We begin with a nanobody that sits against a largely helical face of a peptidase C39-like domain-containing protein from Pseudomonadota, touching it with all three CDRs and part of its framework.

Here is the starting design: EVQLVESGGGLVQPGGSLTLSCAASGFLDGLIAMAWYRQAPGKKRELVAGIFNGSDTRYMDSVKGRFTISRDNAKNSVYLQMNSLRAEDTAVYYCAAIFRRNGRVVDYWGQGTLVTVSS

And here is the target: MNTMHVSPLLTVSPEGPRSSKTGDQIHLRQGELDGACGPYCIISALIALGLMRRSNVLENMATWKGSTREGRFRDALYAFGVWSNEGTNGNDLLWLTDFYKRKGLEAFHVVGTKSEVFETVCDSFEIEEIPLVGVEWKGGGGHWMLVVGYQGVVKDGHTQLTHLLCLDPGQESPRASLWNAVIEVFDGSGGSVNQGRFSSNFWDMRGDLIKCQIKDTVSLSLPD

Predicted structure:
């Protein structure tokens, strides 16, 4: 039996996913940090959780004072865009979340087996977390996306995850949908598995396929 | 133009200490962070420690508690105090400076200073 699950923290709109808490559109297109995708996913997650307001990010981020939490977070995002020649990794994202720890933000990083990564993603929608997924392209380079949902098949009382439904900062906001990208997840029996990574296909908005490997996840929550 | 000059590298025994220094000169408007990287032979260059204008710091896990990054704004200098040195800390250490200029992020690098930890 096929099942589909989407984040309870998001609502649909003609402009794409919005935070259920604030109504803000959460999608951000890559721009100021050339080639850096991880920082955008974390900003989208913070908007979704209500820790940032979209208008303040879009209109004022460049002018935030460097002495404020917000200004220091921005400067850290810029530095990681340069420091991480191969892209931002999950520990970089964890460190970035610490700027909001006193606001109650919690984050959890999983670098592990296929089942550990999938279990973390599936659990996120039961406990109102926002999972970010890290992939590596076949030709090299990393990419981070916000996971807005998943599809699976129930066999013998267990859900086998088949698709991650993603909000990709490298593409336009999905209209009338929560996601603009999909990761098709292979069981690994015929795929290439390298050091805890597992082969997958990424679908862009047009359905074009790009081979990738899922590396890790970072899940964010605002308990209360 | 920005110029970064590192100093303080050398040979030290395991358990010993060194202080690396990096002096920045030139047009420093827009500086947001300075950092130390290291590269051992045959390995990728890796971030060791970074310090931001707001005094936030980041350390790689293997150096936490042993290394301390600091800066002197009056001298436009950043320091890396390395204590309890281990053989795996042997590398060329590079100073980097990160700027935001005209809405873009640009970086400058020093020439590097060798640290050898050996009996």
């Amino acid at each position: 039996m096929n099942t589909m699950h989407v984040s309870p923290l998001l609502t649909v709109s003609p402009e794409g996913p919005r935070s259920s808490k604030t109504g803000d559109q959460i999608h951000l297109r890559q721009g100021e940090l050339d080639g850096a995708c991880g920082p955008y996913c974390i900003i989208s997650a913070l908007i979704a959780l209500g820790l940032m307001r979209r208008s303040n990010v879009l209109e004022n981020m460049a002018t935030w004072k460097g002495s404020t939490r917000e200004g220091r977070f921005r400067d850290a995002l810029y530095a990681f865009g340069v420091w991480s020649n191969e892209g931002t990794n999950g520990n970089d994202l964890l460190w970035l979340t610490d700027f909001y720890k006193r606001k109650g933000l919690e984050a959890f990083h999983v670098v592990g087996t296929k089942s550990e990564v999938f279990e973390t993603v599936c659990d996120s929608f039961e406990i109102e977390e926002i999972p970010l997924v890290g992939v590596e392209w076949k030709g090299g380079g990393g990419h981070w996306m916000l996971v807005v949902g998943y599809q699976g098949v129930v066999k013998d009382g267990h859900t086998q995850l088949t698709h991650l439904l993603c909000l990709d900062p490298g593409q336009e906001s999905p209209r009338a949908s929560l996601w603009n990208a999909v990761i098709e997840v292979f069981d690994g029996s015929g795929g290439s598995v390298n050091q805890g990574r597992f082969s997958s296909n990424f679908w862009d908005m047009r359905g074009d396929l790009i081979k990738c490997q899922i590396k890790d996840t970072v899940s964010l929550s605002l308990p209360d | 133009e920005v110029q970064l000059v590192e100093s303080g590298g050398g040979l030290v025994q395991p358990g010993g200490s060194l202080t690396l220094s990096c002096a920045a000169s030139g047009f420093l408007d827009g500086l947001i962070a300075m950092a130390w990287y290291r590269q051992a032979p045959g390995k990728k260059r890796e971030l060791v420690a970074g310090i931001f204008n707001g005094s936030d710091t980041r350390y790689m896990d293997s150096v936490k508690g042993r290394f301390t990054i600091s800066r002197d704004n009056a001298k436009n200098s950043v320091y890396l105090q390395m204590n309890s040195l281990r053989a795996e800390d042997t590398a060329v250490y590079y100073c980097a400076a990160i700027f935001r200029r005209n809405g873009r992020v640009v970086d400058y690098w020093g020439q590097g200073t060798l640290v050898t930890v050996s009996s």

Every structure and outcome in this ranked series is a computational prediction, and none comes from an assay. Numbering runs sequentially along each chain rather than by an antibody scheme.

The target's Trp83 lies among binder residues Ala35, Tyr37, Leu47, Phe52 and Ile98. CDR1 and CDR3 meet the target's Tyr78, while CDR2 reaches its Trp95. Each step modifies the best design so far, which we call the template.

Our first step is G103H/V105L, in CDR3. Gly103 has no lasting contact, while Val105 rests on the target's Tyr78 and Val82. In this variant, the binder's predicted hold on the target is weaker. No reliable pose emerges to explain why, and we keep the starting template.

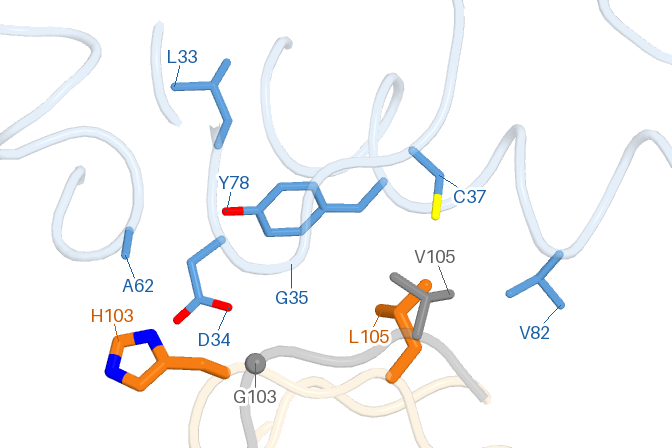
G103H/V105L is shown near target Ala62, Tyr78 and Val82, with old side chains gray, new ones orange and target residues blue. In every panel, a dashed line is a polar contact in that particular model; only those that persist from model to model count as bonds in the text.

Next is D56S/T57L, in CDR2. Asp56 forms a salt bridge with the target's Arg72 and touches its Phe99, while the backbone of Thr57 hydrogen-bonds to target Trp95. The pair is expected to make the nanobody bind worse. Its placement is uncertain, though serine's lack of a charge to offer Arg72 may contribute.

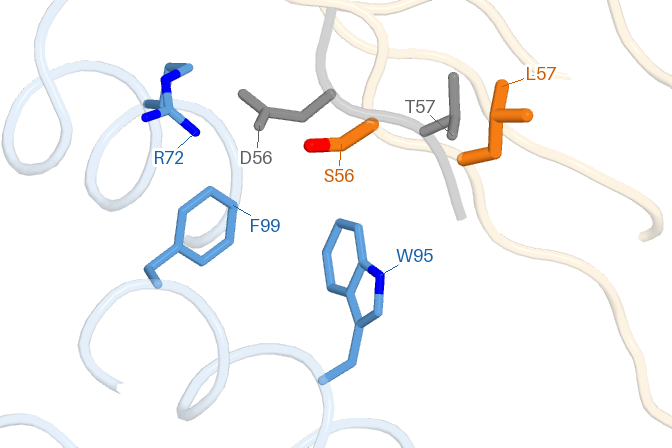
D56S/T57L is shown with target Arg72, Trp95 and Phe99.

In CDR1, we have I32R/A33G. Ile32 lies against the target's Asp75 and Tyr78, and Ala33 grazes its Ala79 and Trp83. Computed binding strength is far lower than for the template. We have no dependable pose, but a long, charged arginine may suit this spot less than a compact hydrocarbon, and glycine may loosen the backbone.

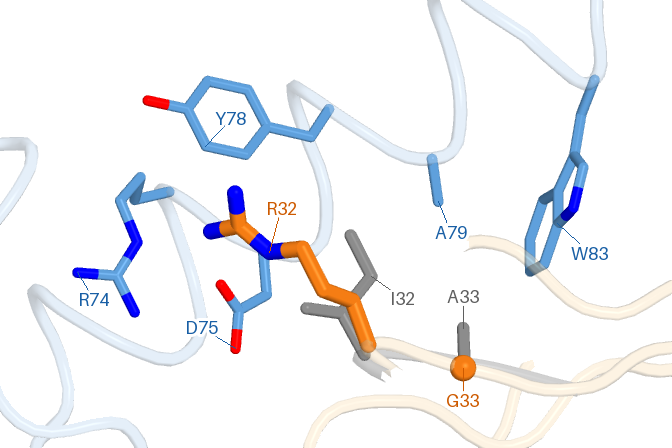
I32R/A33G is laid onto the template's pose near target Asp75, Tyr78 and Trp83.

Now consider F52D/G103L. Phe52, in CDR2, contacts the target's Asp75, Ala76, Ala79, Trp83 and Trp95, whereas Gly103 has no regular partner. Our model suggests that the pair greatly hinders recognition of the target. The geometry is unresolved, but a carboxylate would plausibly be costly on this mostly nonpolar patch beside target Asp75.

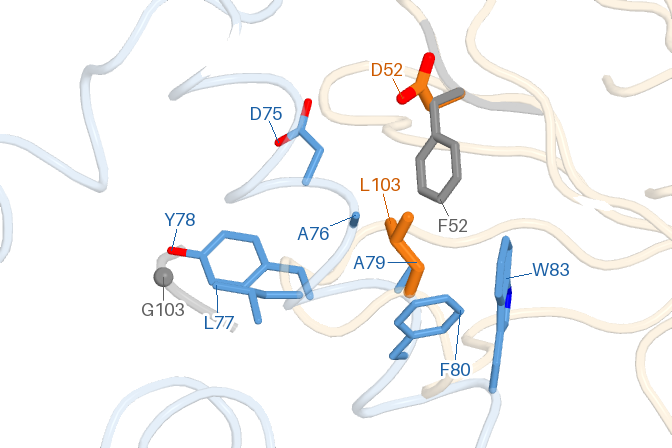
F52D/G103L is laid onto the template's pose near target Asp75, Ala79 and Trp83.

I32R/D56S changes both the isoleucine on target Tyr78 and the aspartate paired with target Arg72. Introduced together, these substitutions severely impair predicted binding. The binder cannot be placed reliably; it may be losing nonpolar packing and a salt bridge at once.

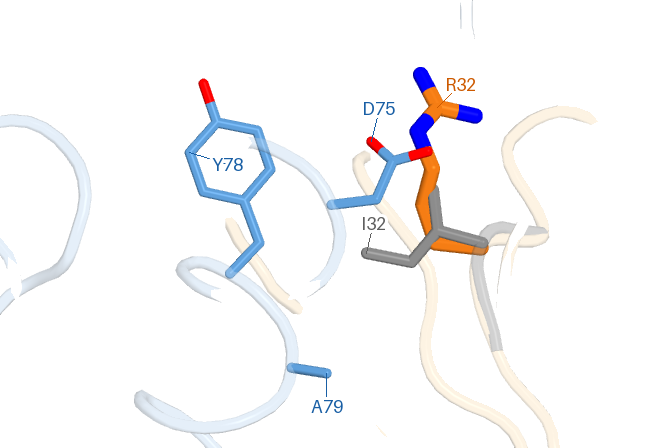
I32R is laid onto the template's pose beside target Asp75, Tyr78 and Ala79.

A33G/D107Y alters the alanine that brushes target Ala79 and Trp83, along with CDR3's Asp107, which rests on target Val82. The pair is predicted to be highly detrimental to binding. Without a trustworthy structure, we cannot separate glycine's flexibility from tyrosine's bulk. The starting design remains our template.

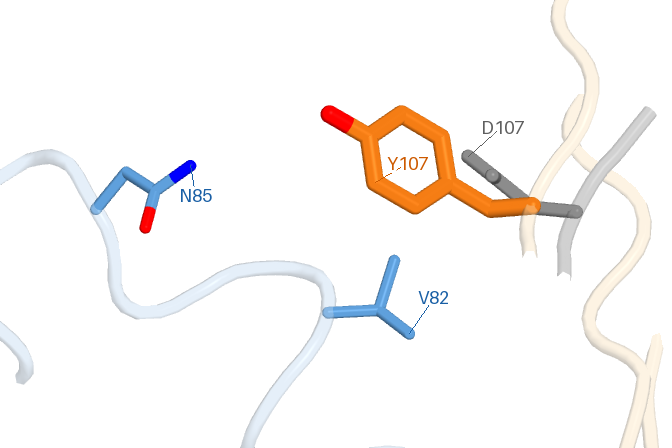
D107Y is shown with target Val82 and Asn85.

We turn to R58L/R100V. Arg58, in CDR2, lies along the target's Phe80 and Trp95 and forms a salt bridge with its Asp92. Arg100, in CDR3, touches target Ala62 and Tyr78. In this variant, the modelled hold on the target is stronger, and it becomes the template.

Leu58 gives up the salt bridge but contacts target Phe80, Trp83 and Trp95, while Val100 keeps only target Tyr78. These aromatic surfaces probably favor hydrophobic partners, which shed water more cheaply than arginine, though we cannot credit either substitution alone.

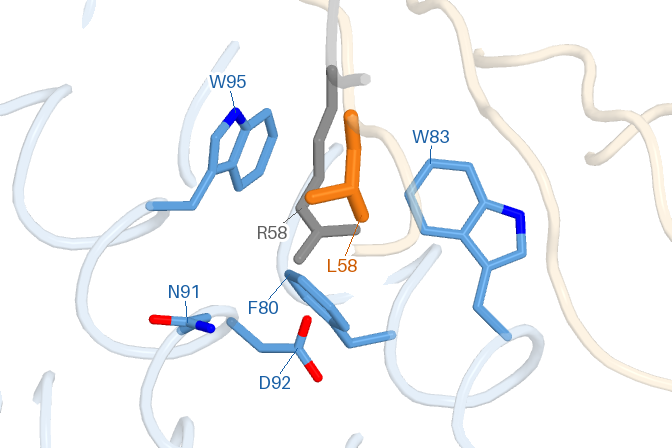
R58L is shown with target Phe80, Trp83, Asp92 and Trp95.

On that template, F52L/D56F replaces the ring spanning target Ala79, Trp83 and Trp95, and the charged partner of target Arg72. The pair is expected to make the nanobody bind worse.

Leu52 retains target Ala76, Trp83 and Trp95 but loses Asp75 and Ala79, and Phe56 touches only target Trp95. Elsewhere, the binder's Tyr37 stops packing against target Trp83, and its Thr57 and Asp61 lose hydrogen bonds to target Trp95 and Asn91, respectively. The disturbance seems to spread across the interface.

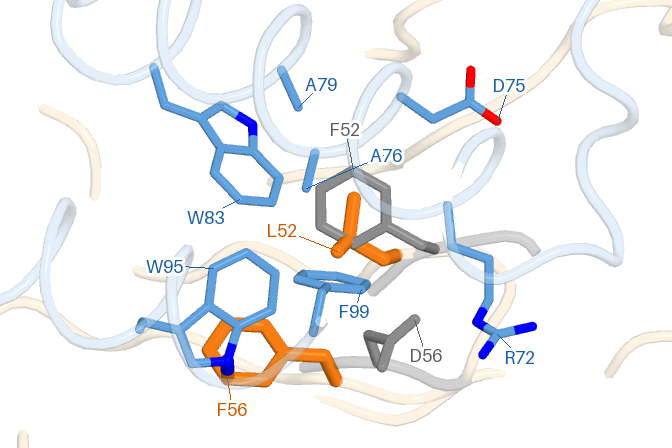
F52L/D56F is shown with target Arg72, Ala76, Trp83 and Trp95.

D56Q/T57S revisits the salt bridge to target Arg72 and the backbone hydrogen bond to target Trp95. Predicted binding strength falls far below the template's. Ser57 preserves the hydrogen bond, while Gln56 lies against target Trp95 and Phe99 with no salt bridge. The missing charge is a likely cause, although losing threonine's branching may also matter.

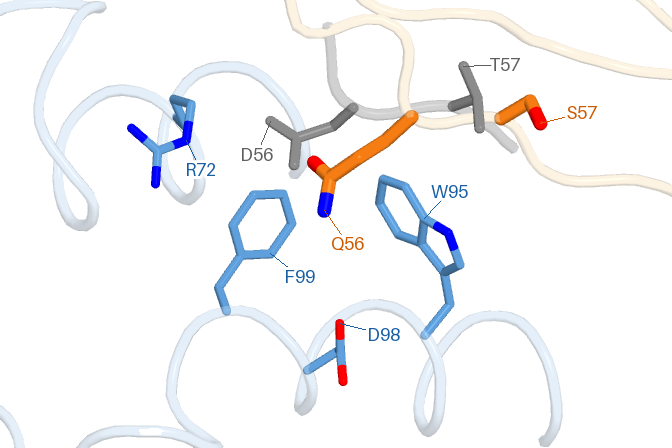
D56Q/T57S is shown with target Arg72, Trp95 and Phe99.

Next comes I32T/I98W. Ile32 meets target Asp75 and Tyr78, and Ile98, in CDR3, meets target Ala79, Val82 and Trp83. Our model suggests that the pair sharply hinders recognition. No convincing pose results, so we can only suppose that tryptophan crowds the site or that threonine weakens nonpolar packing.

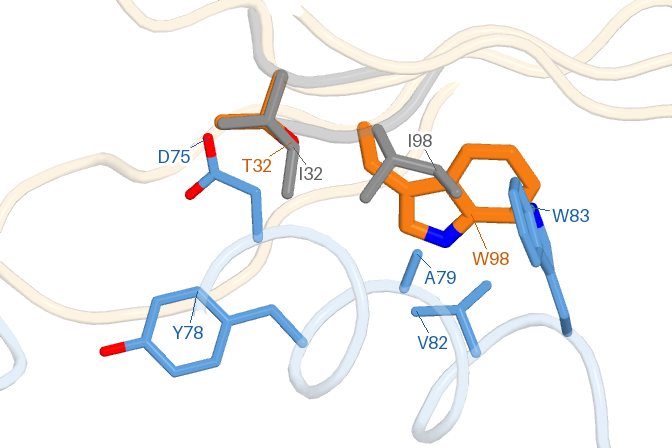
I32T/I98W is laid onto the template's pose near target Tyr78, Val82 and Trp83.

I32R/F52Y changes side chains that both touch target Asp75, with Phe52 also reaching target Trp83 and Trp95. Introduced into the template, it greatly impairs computed binding. The arrangement is uncertain, but every variant carrying Arg32 has fared badly, so the nearby aspartate apparently does not make this a good place for a positive charge.

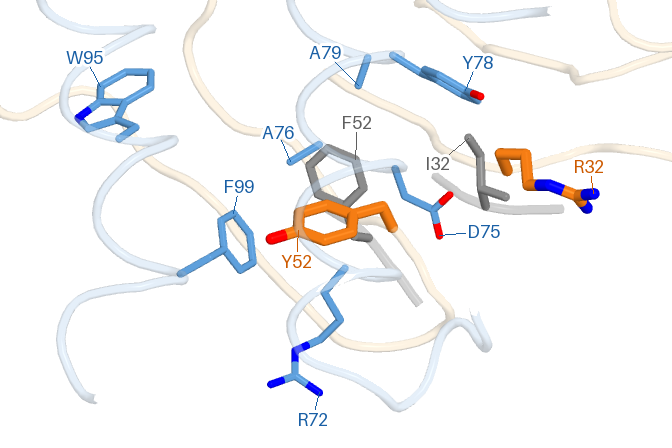
I32R/F52Y is shown with target Asp75, Tyr78 and Trp95.

At the same positions, facing target Tyr78 and Trp83 respectively, we have I32V/F52N. This pair is predicted to be very damaging to binding. Although the pose is unresolved, both side chains shrink and one turns polar, which could leave the nonpolar surface poorly covered.

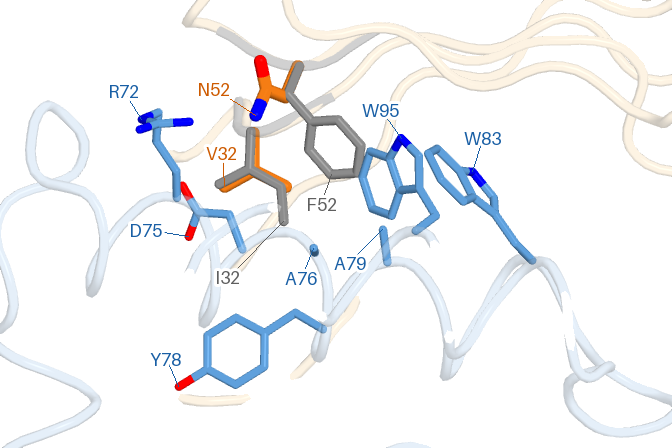
I32V/F52N is laid onto the template's pose near target Tyr78, Trp83 and Trp95.

I32L/G103L swaps the isoleucine on target Asp75 and Tyr78 for its isomer and gives the unengaged Gly103 a side chain. Here the binder's predicted hold is far weaker. Leu32 keeps those partners and adds target Ala79, while Leu103 just brushes target Ala62. The contacts do not explain so large a loss.

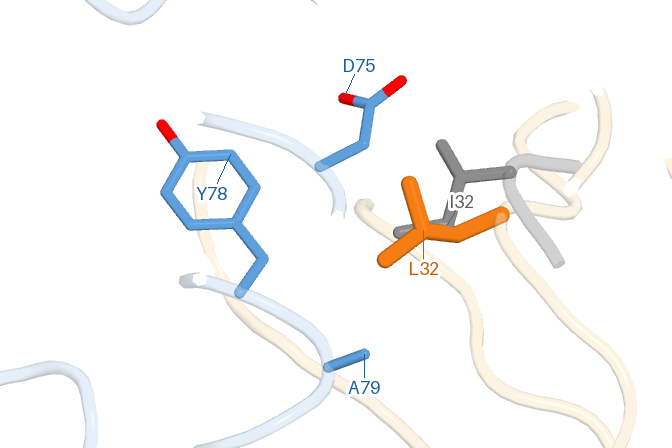
I32L is shown with target Asp75, Tyr78 and Ala79.

With F52Y/D56I, we return to the ring against target Trp83 and Trp95 and the salt bridge to target Arg72. The nanobody is expected to bind about as well as before, and the template stays.

The pose, however, is different. Tyr52 contacts target Phe80, Asp92 and Trp95, hydrogen-bonding to both the backbone and side chain of Asp92, while Ile56 meets target Ala79, Phe80 and Trp83. New interactions seem to offset those lost, which tells us little about either substitution in the original pose.

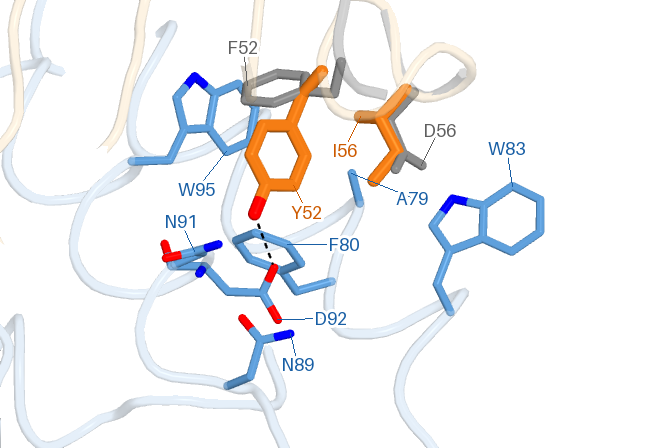
F52Y/D56I is shown near target Phe80, Asp92 and Trp95, with the old binder laid onto the new pose.

Now take G54Y/L58F, both in CDR2. Gly54 only skims target Arg72, and Leu58 sits against target Phe80, Trp83 and Trp95. Modelled binding strength is higher than for the template, so both substitutions are kept.

Tyr54 reaches the target's loop residues Gly66 and Ser67 as well as its Arg72, against which the binder's Asp56 now also packs. Phe58 contacts target Phe80, Asp92 and Trp95, giving up Trp83. The rings probably broaden the interface, though their separate contributions are unknown.

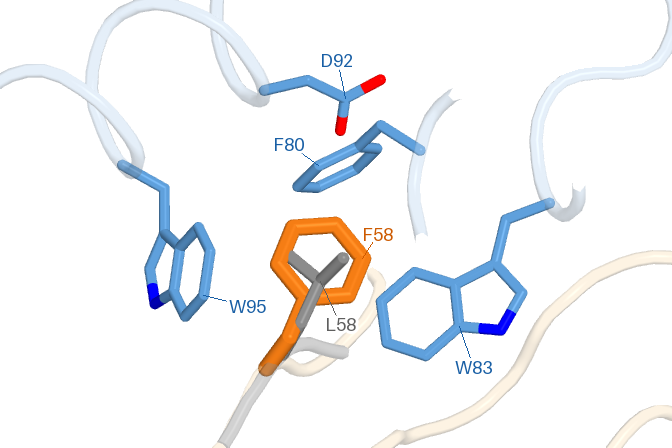
L58F is shown with target Phe80, Trp83, Asp92 and Trp95.

The best design overall therefore carries G54Y/R58F/R100V. It is predicted to bind far better than the start, with moderate confidence in its interface.

Its sequence is: EVQLVESGGGLVQPGGSLTLSCAASGFLDGLIAMAWYRQAPGKKRELVAGIFNYSDTFYMDSVKGRFTISRDNAKNSVYLQMNSLRAEDTAVYYCAAIFVRNGRVVDYWGQGTLVTVSS

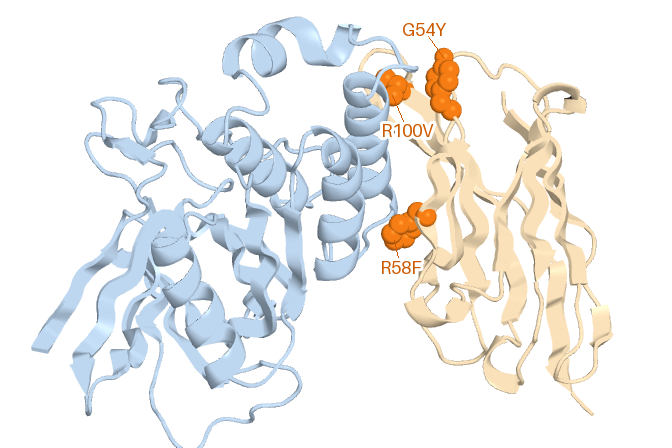
The final complex has the target in pale blue and the binder in pale orange, with the G54Y/R58F/R100V side chains as orange spheres.

So what does this target want from a binder? The predictions favor hydrophobic cover for its helical face: binder Phe52 across target Trp83 and Trp95, Ile98 against target Val82 and Trp83, and Ile32, Val100 and Val105 around target Tyr78. They also favor an aromatic pair, with Phe58 beside target Phe80 and Tyr54 reaching the target's loop. The preferred design retains salt bridges from binder Asp56 and Lys44 to target Arg72 and Glu86, and hydrogen bonds from binder Thr57 and Asp61 to target Trp95 and Asn91, respectively.

Because substitutions come in pairs, the cautions are tentative. In this pose, the predictions argue against smaller or charged residues at binder position 52, removing the charge at 56, replacing Ile32, putting glycine at 33, or adding bulk at 98, 103 or 107.